Client: The target is a MADF domain-containing protein from Acanthoscelides obtectus: MSTKGWEKLIDQEILITLVEDRPVIWDKTLDKYKDNTASIAGWREICVILMEDFEAMEQRQRQEFGKLVMKKWRQMRDA

The starting antibody Fv, with its heavy chain (HC) and light chain (LC) each numbered sequentially, is: VH: EVQLQQSGTVLARPGASVKMSCEASGYTFTDHPIHWLKKRPGQGLEWIGTIDPDTDSISYNQRFKGKAKLTAVTSTSTAYMELSSLTNEDSAVYYCTRGSTFSSGDNRKSYWGQGTTLTVSS VL: DIQMTQTTSSLSASLGDRVTISCRASQDISKRLTWYQQKPDGTVKLLIYYSSYLASGVPSRFSGSGSGTDYSLTISNLEQEDVANYFCQQLYDPHRTFGGGTKLEIK

Folding the sequences together gives this model.
């Protein structure tokens, strides 16, 4: 599976919706220590929703896709 | 626009081998893995294996190791499955499929070939 | 292997009805569940992914729900075009497994 252009495949409006539905990623008022574990799980769910084959990918590819999704979110948040 | 075109009906005798094809079009072949499924009458679908045409990495259902062999040819955007040592248990419809993603081109759709019917009889 | 069970193999209902089709996994699959529609001509469409997300181009009268081991597909306001086989698939384990299907008829 090619990683080239994955970033262009991440739909901005869908990503916003997925993040907003998962307050553990952005709501600082939640349990801070539990938030890290829940935040990691939240990002994994987002990856699964964005890409059907995500769970079947090799660990290196999963990590690369996860980094791209989080990078895309940071770019959108900072703009 | 994305299409998976499978090869035609095969009639075979026990003990023979068959190689069927799945020709992909409408997308970059190496961007997505191809899954192979088996459907027998009165039974649910059974996953045979998955090939990643970018790396030729293959995952098999343990039940089909030694029975099925998956290959892919990027120059023709075609995935192949070879079934060996055929028995009447191999009579089925076989599908190739491609997963979906969120993208401007994919719209989260399932892409399935039309199926290849294999009949094994003496 | 994760076994996927659809207890109802066939279902008959009237136009305009609301029907629910069930799918149970042999273990928790954390909403990694997909619903497909296979029309009588053999074509397969993705209806629902991740338990409850509607695929592009699918009418809003289709909906999905569930978590853990128990999942369901609901079709509201049945139309003639809904005559099809409906089956689930889990995507939690790379060893993909499918439900046996539920054939829906209108009458």
């Amino acid at each position: 599976m090619s990683t080239k252009g994955w970033e262009k495949l991440i739909d901005q409006e869908i990503l916003i919706t997925l993040v907003e539905d998962r307050p553990v990623i952005w709501d600082k008022t939640l349990d801070k220590y539990k938030d890290n574990t829940a935040s990691i799980a939240g990002w994994r769910e987002i990856c699964v929703i964005l890409m059907e084959d995500f769970e079947a990918m090799e660990q290196r590819q999963r990590q690369e896709f996860g980094k791209l999704v989080m990078k895309k979110w940071r770019q959108m948040r900072d703009a | 626009e994305v299409q998976l075109q499978q090869s035609g009906t095969v009639l075979a005798r026990p003990g023979a081998s068959v190689k069927m094809s799945c020709e992909a079009s409408g997308y970059t072949f190496t961007d997505h893995p191809i899954h192979w499924l088996k459907k027998r009458p009165g039974q649910g679908l059974e996953w045979i294996g998955t090939i990643d045409p970018d790396t030729d990495s293959i995952s098999y259902n343990q039940r089909f190791k030694g029975k099925a062999k998956l290959t892919a040819v990027t120059s023709t955007s075609t995935a192949y499955m070879e079934l060996s040592s055929l028995t009447n248990e191999d009579s089925a419809v076989y599908y190739c499929t491609r997963g979906s993603t969120f993208s401007s081109g994919d719209n989260r759709k399932s892409y399935w070939g039309q199926g290849t019917t294999l009949t094994v009889s003496s | 292997d994760i076994q996927m069970t659809q207890t109802t193999s066939s279902l008959s209902a009237s136009l305009g009805d609301r029907v629910t089709i069930s799918c149970r996994a042999s273990q928790d699959i954390s909403k990694r569940l997909t619903w497909y529609q296979q029309k009588p001509d053999g074509t397969v469409k993705l209806l629902i992914y991740y338990s409850s997300y509607l695929a592009s181009g699918v009418p809003s009268r289709f909906s999905g729900s569930g978590s853990g081991t128990d999942y369901s597909l609901t079709i509201s306001n049945l139309e003639q075009e809904d005559v099809a086989n409906y089956f689930c698939q889990q995507l939690y384990d790379p060893h993909r497994t499918f439900g046996g299907g539920t054939k829906l008829e209108i009458k």

Consultant: Every structure and binding outcome here is a computed prediction, not a measurement.

Client: The first candidate has valine in place of HC Thr30, which grazes the target's Met1 and Ser2, and tryptophan in place of HC Arg108, which forms a salt bridge with its Glu52. Evaluate the effect on affinity.

Consultant: Predicted affinity falls sharply, so we keep the starting design. No reliable binding position emerges. Losing the charge pair may matter, but the two swaps cannot be separated.

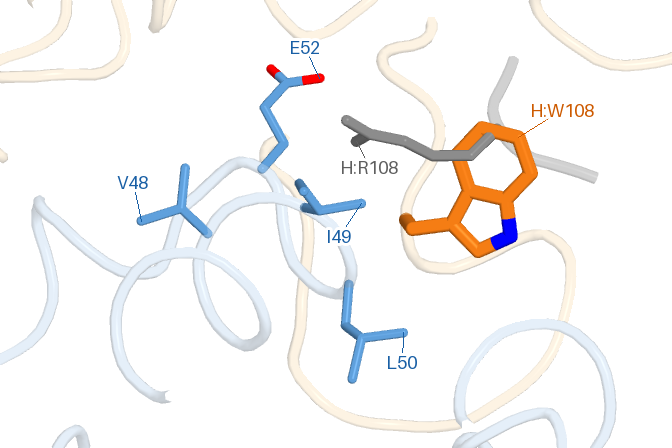
Tryptophan (orange) in place of HC Arg108 (gray), overlaid on the earlier pose, with target Val48, Ile49, Leu50 and Glu52 (blue). Dashes in these pictures mark polar contacts in a single prediction; the text counts only contacts that most of the models share.

Client: LC Arg32 rests against target Val48 and pairs with Glu55, though near the like-charged Arg44. Before I order tyrosine in its place, does that hurt binding?

Consultant: Yes, predicted binding suffers badly, with no dependable complex. The salt bridge is probably worth more than any relief from repulsion.

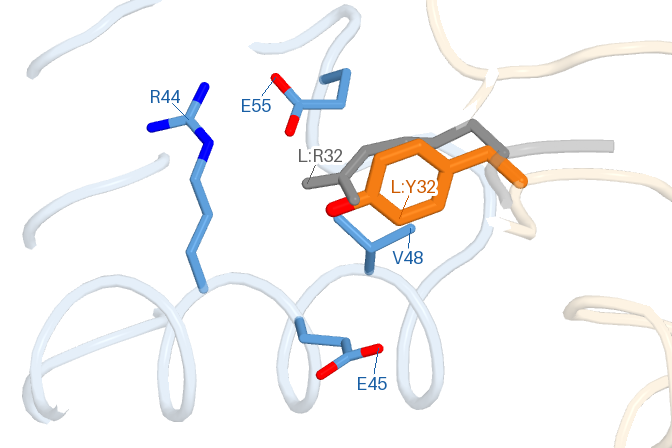
Tyrosine in place of LC Arg32, with target Arg44, Glu45, Val48 and Glu55.

Client: HC Asp52 touches target Met1 and hydrogen-bonds to its backbone. With asparagine in its place, does the binder attach better?

Consultant: No, it is predicted to attach about as before, so aspartate stays. Asparagine bonds to target Gln61 instead, and nearby contacts rearrange, with gains apparently balancing losses.

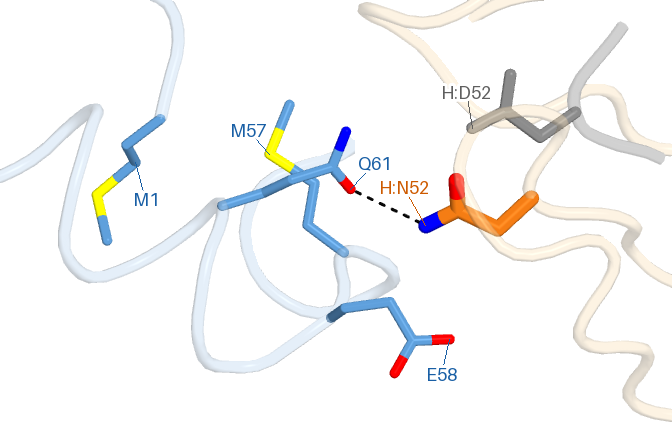
Asparagine in place of HC Asp52, with target Met1, Met57, Glu58 and Gln61.

Client: Evaluate proline in place of HC Ser100 and threonine in place of HC Ser103. The former serine hydrogen-bonds to target Glu52 through backbone and side chain; the latter brushes target Leu9.

Consultant: Computed affinity drops steeply, and the binder's placement is uncertain. Proline lacks both a backbone NH and a hydroxyl, making it a suspect, though this pair alone cannot establish that.

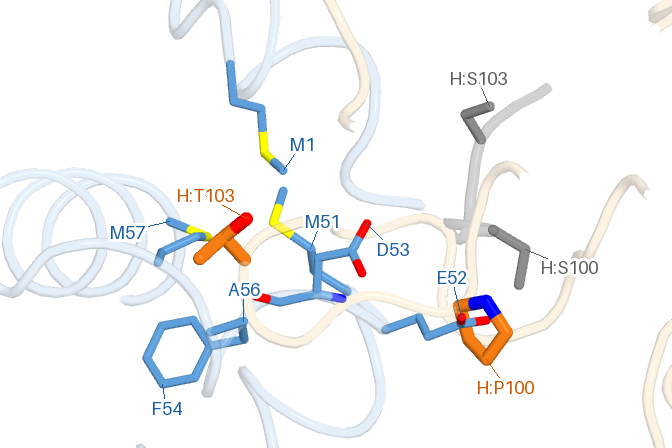
Proline and threonine in place of HC Ser100 and Ser103, overlaid on the earlier pose, with target residues including Met51, Glu52 and Asp53.

Client: LC Tyr53 lies against target Leu18 and Ile49. Would glutamate in its place hurt binding?

Consultant: Yes, severely, in the prediction, which offers no trustworthy pose. A charge likely sits poorly on that hydrophobic patch.

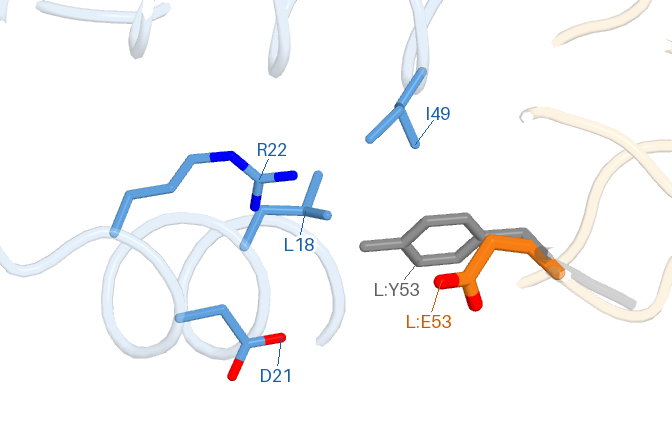
Glutamate in place of LC Tyr53, with target Leu18, Asp21, Arg22 and Ile49.

Client: Does the binder attach better with leucine in place of HC Gly99, which only skims target Glu52 and Asp53?

Consultant: No, it is predicted to attach less well. Leucine finds no lasting partner and the binder shifts. HC Ser104 reaches target Lys8, but HC Pro33 and His35 lose hold of target Asp53. There may be little room for a large side chain here.

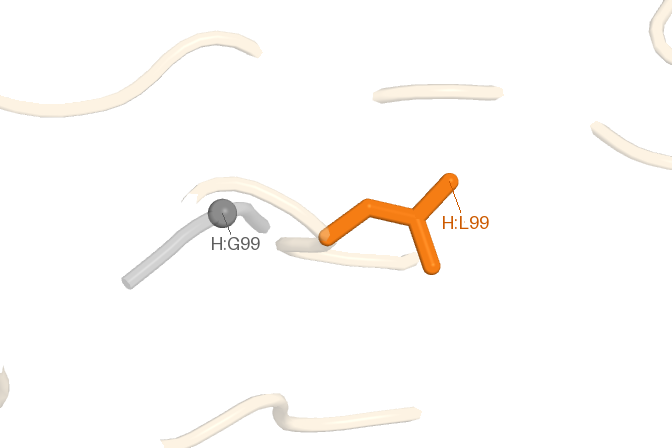
Leucine in place of HC Gly99, with the old binder overlaid on the new pose and no target residue close enough to draw.

Client: Evaluate threonine alone in place of HC Ser103, the residue brushing target Leu9.

Consultant: There is no discernible effect on predicted affinity, and serine stays. Threonine sits more firmly against Leu9, while HC Asp52 loses its packing against target Met1. This points to proline as the trouble in the earlier pair.

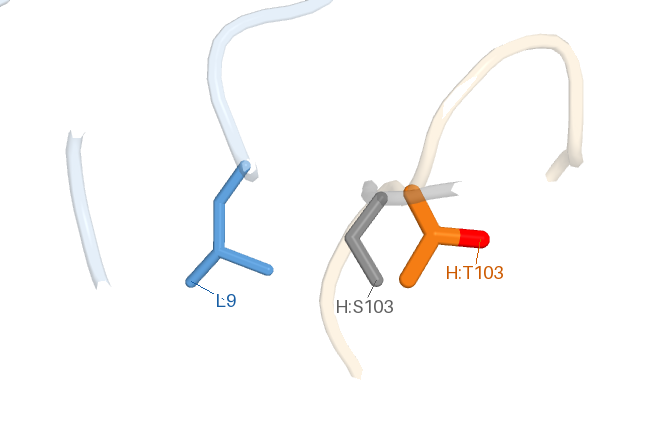
Threonine in place of HC Ser103, with target Leu9.

Client: Next is tyrosine in place of both HC Asp54 and HC Phe102. The aspartate touches target Met1; the phenylalanine meets target Ile14, Ile49 and Leu50, with a backbone hydrogen bond to Leu50. Does this hurt binding?

Consultant: No, it is modelled as essentially neutral, and neither swap is kept. HC Tyr54 covers target Met1 and Ser2. HC Tyr102 keeps the backbone bond but loses the hydrophobic contacts, which may be dispensable unless the other swap compensates.

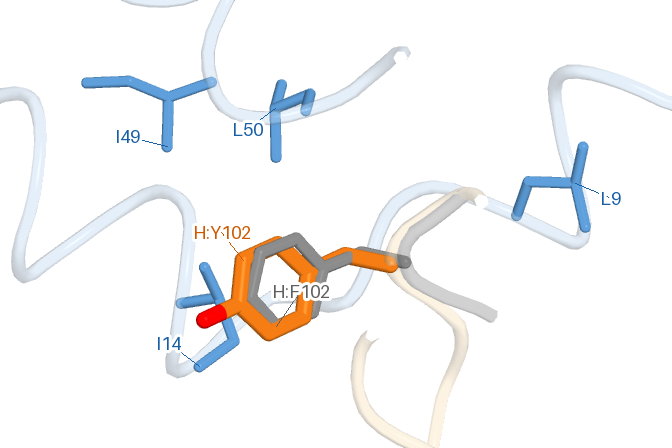
Tyrosine in place of HC Phe102, with target Leu9, Ile14, Ile49 and Leu50.

Client: LC Tyr50 lies across target Glu45, Val48 and Ile49, hydrogen-bonding to Glu45. Is attachment better with asparagine in its place?

Consultant: No, predicted attachment is weaker. Asparagine retains only the Ile49 contact, and HC Thr101 comes off target Met51. The shorter side chain probably cannot span this helix face as the ring does.

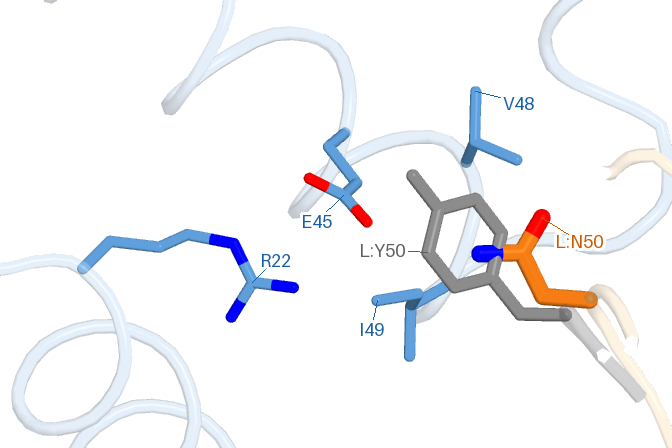
Asparagine in place of LC Tyr50, with target Arg22, Glu45, Val48 and Ile49.

Client: What happens to affinity with just serine in place of HC Arg108, the salt-bridge partner of target Glu52?

Consultant: Expected affinity decreases greatly, and no convincing pose remains. This isolates the arginine, whose reach and positive charge likely both suit Glu52.

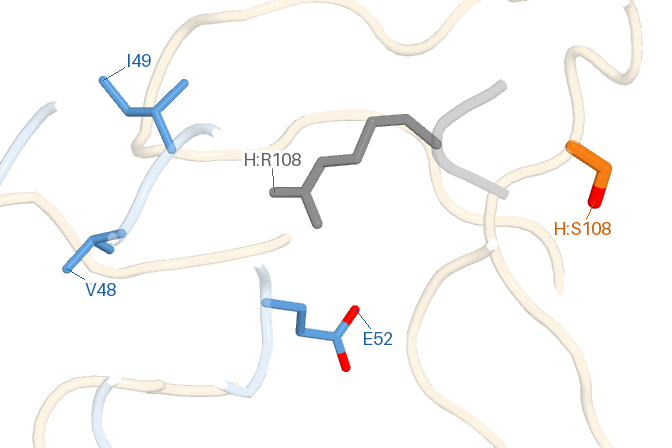
Serine in place of HC Arg108, overlaid on the earlier pose, with target Val48, Ile49 and Glu52.

Client: Suppose I order glycine in place of HC Ser57, which grazes target Glu58, and leucine in place of LC Tyr53, on target Leu18 and Ile49. Does binding suffer?

Consultant: No, predicted binding hardly changes, and the starting sequence remains the best design so far. Glycine makes no consistent contact, while leucine still meets Ile49. An uncharged, hydrophobic side chain may suffice there.

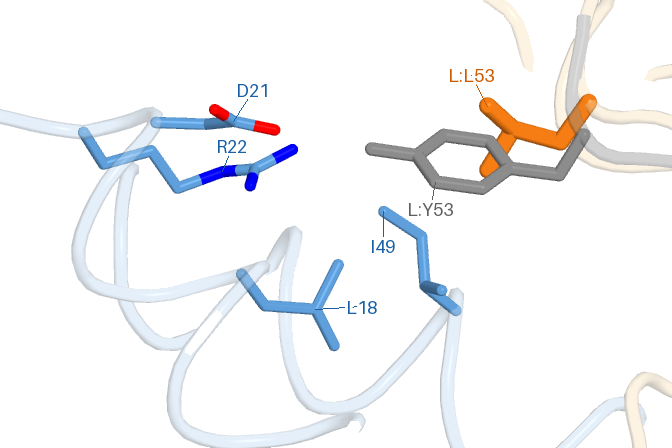
Leucine in place of LC Tyr53, with target Leu18, Asp21, Arg22 and Ile49.

Client: Could you say whether it attaches better with tryptophan in place of HC Ser103, beside target Leu9, and lysine in place of HC Arg108, paired with target Glu52?

Consultant: No, it is predicted to attach far less well, without a reliable pose. Lysine preserves the charge, so arginine's shape may matter, or tryptophan may be too bulky, or both.

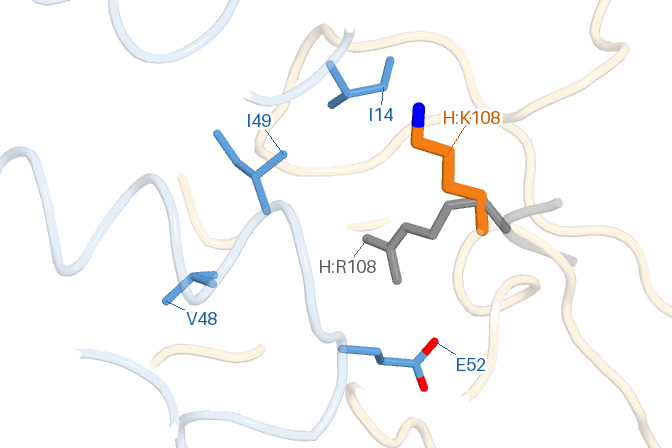
Lysine in place of HC Arg108, overlaid on the earlier pose, with target Ile14, Val48, Ile49 and Glu52.

Client: Evaluate arginine in place of LC Tyr53, the ring against target Leu18 and Ile49.

Consultant: Modelled affinity falls a long way, leaving the contacts uncertain. Both charges fare badly where leucine is tolerated, suggesting that this patch needs a hydrophobic partner.

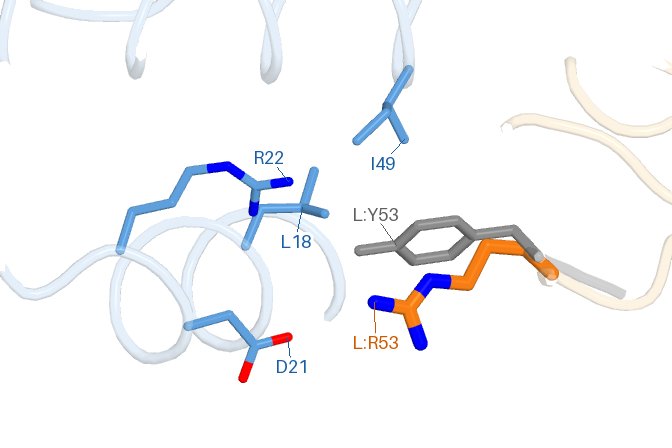
Arginine in place of LC Tyr53, overlaid on the earlier pose, with target Leu18, Asp21, Arg22 and Ile49.

Client: Would it hurt to combine threonine in place of HC Ser103, near target Leu9, with serine in place of LC Pro94, which touches target Ala56?

Consultant: No, the prediction is essentially neutral, and neither is adopted. Threonine only skims target Lys8, Leu9 and Asp11. Serine still meets Ala56, so that contact does not seem to need proline's ring.

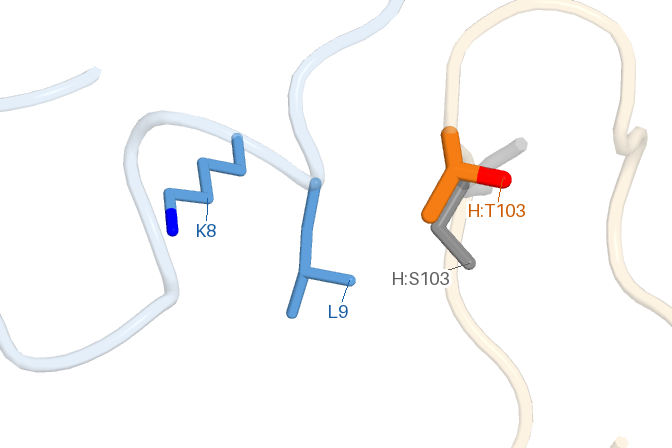
Threonine in place of HC Ser103, with target Lys8 and Leu9.

Client: HC Pro33 sits against target Met1 and Asp53. Does the binder attach better with tyrosine in its place?

Consultant: Yes, it is predicted to attach better, and this becomes the best design so far. Tyrosine keeps both contacts and adds target Ala56 and Met57. Its larger ring probably covers nonpolar surface that proline cannot reach from this first HC binding loop.

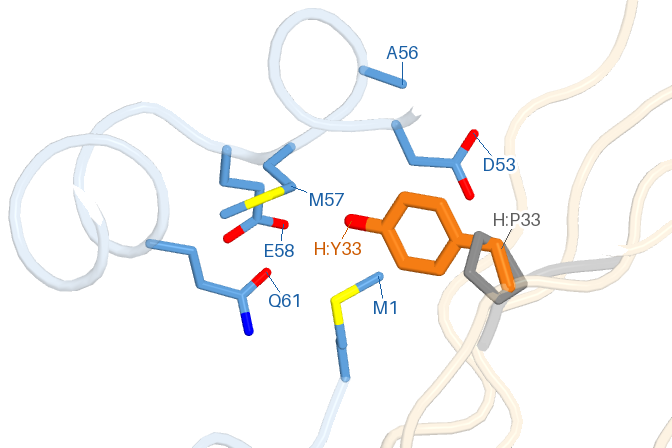
Tyrosine in place of HC Pro33, with target Met1, Asp53, Ala56, Met57, Glu58 and Gln61.

Client: On that design, evaluate isoleucine in place of HC Thr101, which touches target Met51, and arginine in place of HC Ser104, which has no stable target partner.

Consultant: Predicted affinity decreases sharply, so both are dropped. Neither new residue holds a contact. The LC gains some, but HC Tyr33 loses target Ala56, and HC hydrogen bonds to target Met1 and Ser2 disappear. Altering this loop may unsettle the wider interface, though either swap could be responsible.

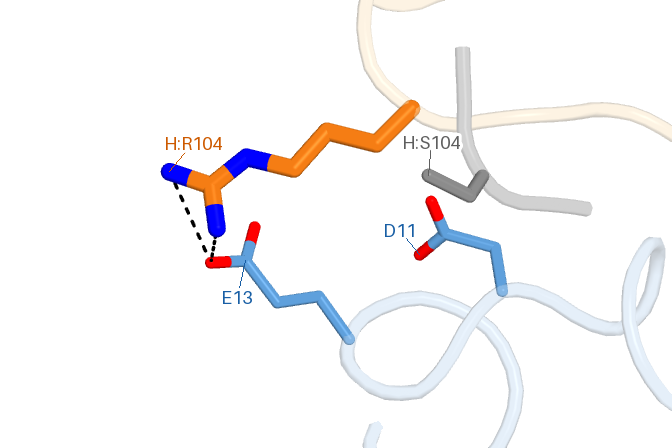
Arginine in place of HC Ser104, with the old binder overlaid on the new pose, and target Asp11 and Glu13.

Client: Consider alanine in place of both HC Phe102, now against target Ile14, Ile49 and Leu50, and LC Pro94, against target Ala56. Before I order it, does it hurt binding?

Consultant: No, it is predicted to help, and both swaps are kept. HC Ala102 touches Leu50 and forms a backbone hydrogen bond with it, while LC Ala94 still meets Ala56. A smaller side chain might let the HC loop settle, but the contacts do not clearly explain the gain, and neither swap can take sole credit.

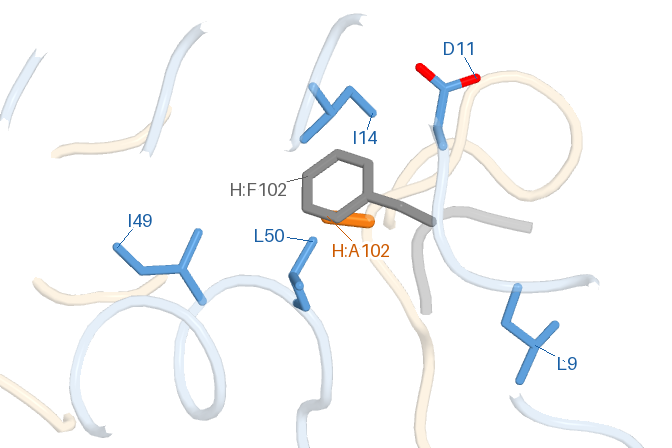
Alanine in place of HC Phe102, with target Leu9, Asp11, Ile14, Ile49 and Leu50.

Client: Which design is best overall?

Consultant: The one carrying HC Tyr33, HC Ala102 and LC Ala94. Its predicted binding is far better than the starting design's, with moderate confidence in the interface: VH: EVQLQQSGTVLARPGASVKMSCEASGYTFTDHYIHWLKKRPGQGLEWIGTIDPDTDSISYNQRFKGKAKLTAVTSTSTAYMELSSLTNEDSAVYYCTRGSTASSGDNRKSYWGQGTTLTVSS VL: DIQMTQTTSSLSASLGDRVTISCRASQDISKRLTWYQQKPDGTVKLLIYYSSYLASGVPSRFSGSGSGTDYSLTISNLEQEDVANYFCQQLYDAHRTFGGGTKLEIK

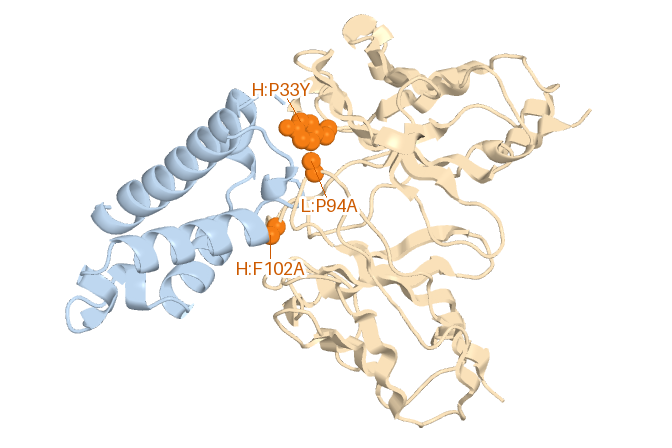
The whole final complex, with the target pale blue, the binder pale orange and the changed side chains as orange spheres.

Client: What does this target want from a binder?

Consultant: The predictions favor positive charges and hydrogen-bond donors around the target's acidic Glu52 and Asp53. LC Arg96 forms salt bridges with both, HC Ser100 bonds to Glu52, and HC His35 to Asp53. Arginine is also favored at LC position 32, opposite target Glu55, and at HC position 108, where in the final design it lies against Glu52 and bonds to the backbone of target Ile49.

Around that center, they favor tyrosine at HC position 33 and LC position 50, and an uncharged, hydrophobic residue at LC position 53. Alanines at HC position 102 and LC position 94 do well together, so a larger contact is not always better.

They argue against replacing HC Arg108 or LC Arg32, putting either charge at LC position 53, shortening LC Tyr50 to asparagine, adding bulk at HC Gly99 and, probably, putting proline in place of HC Ser100.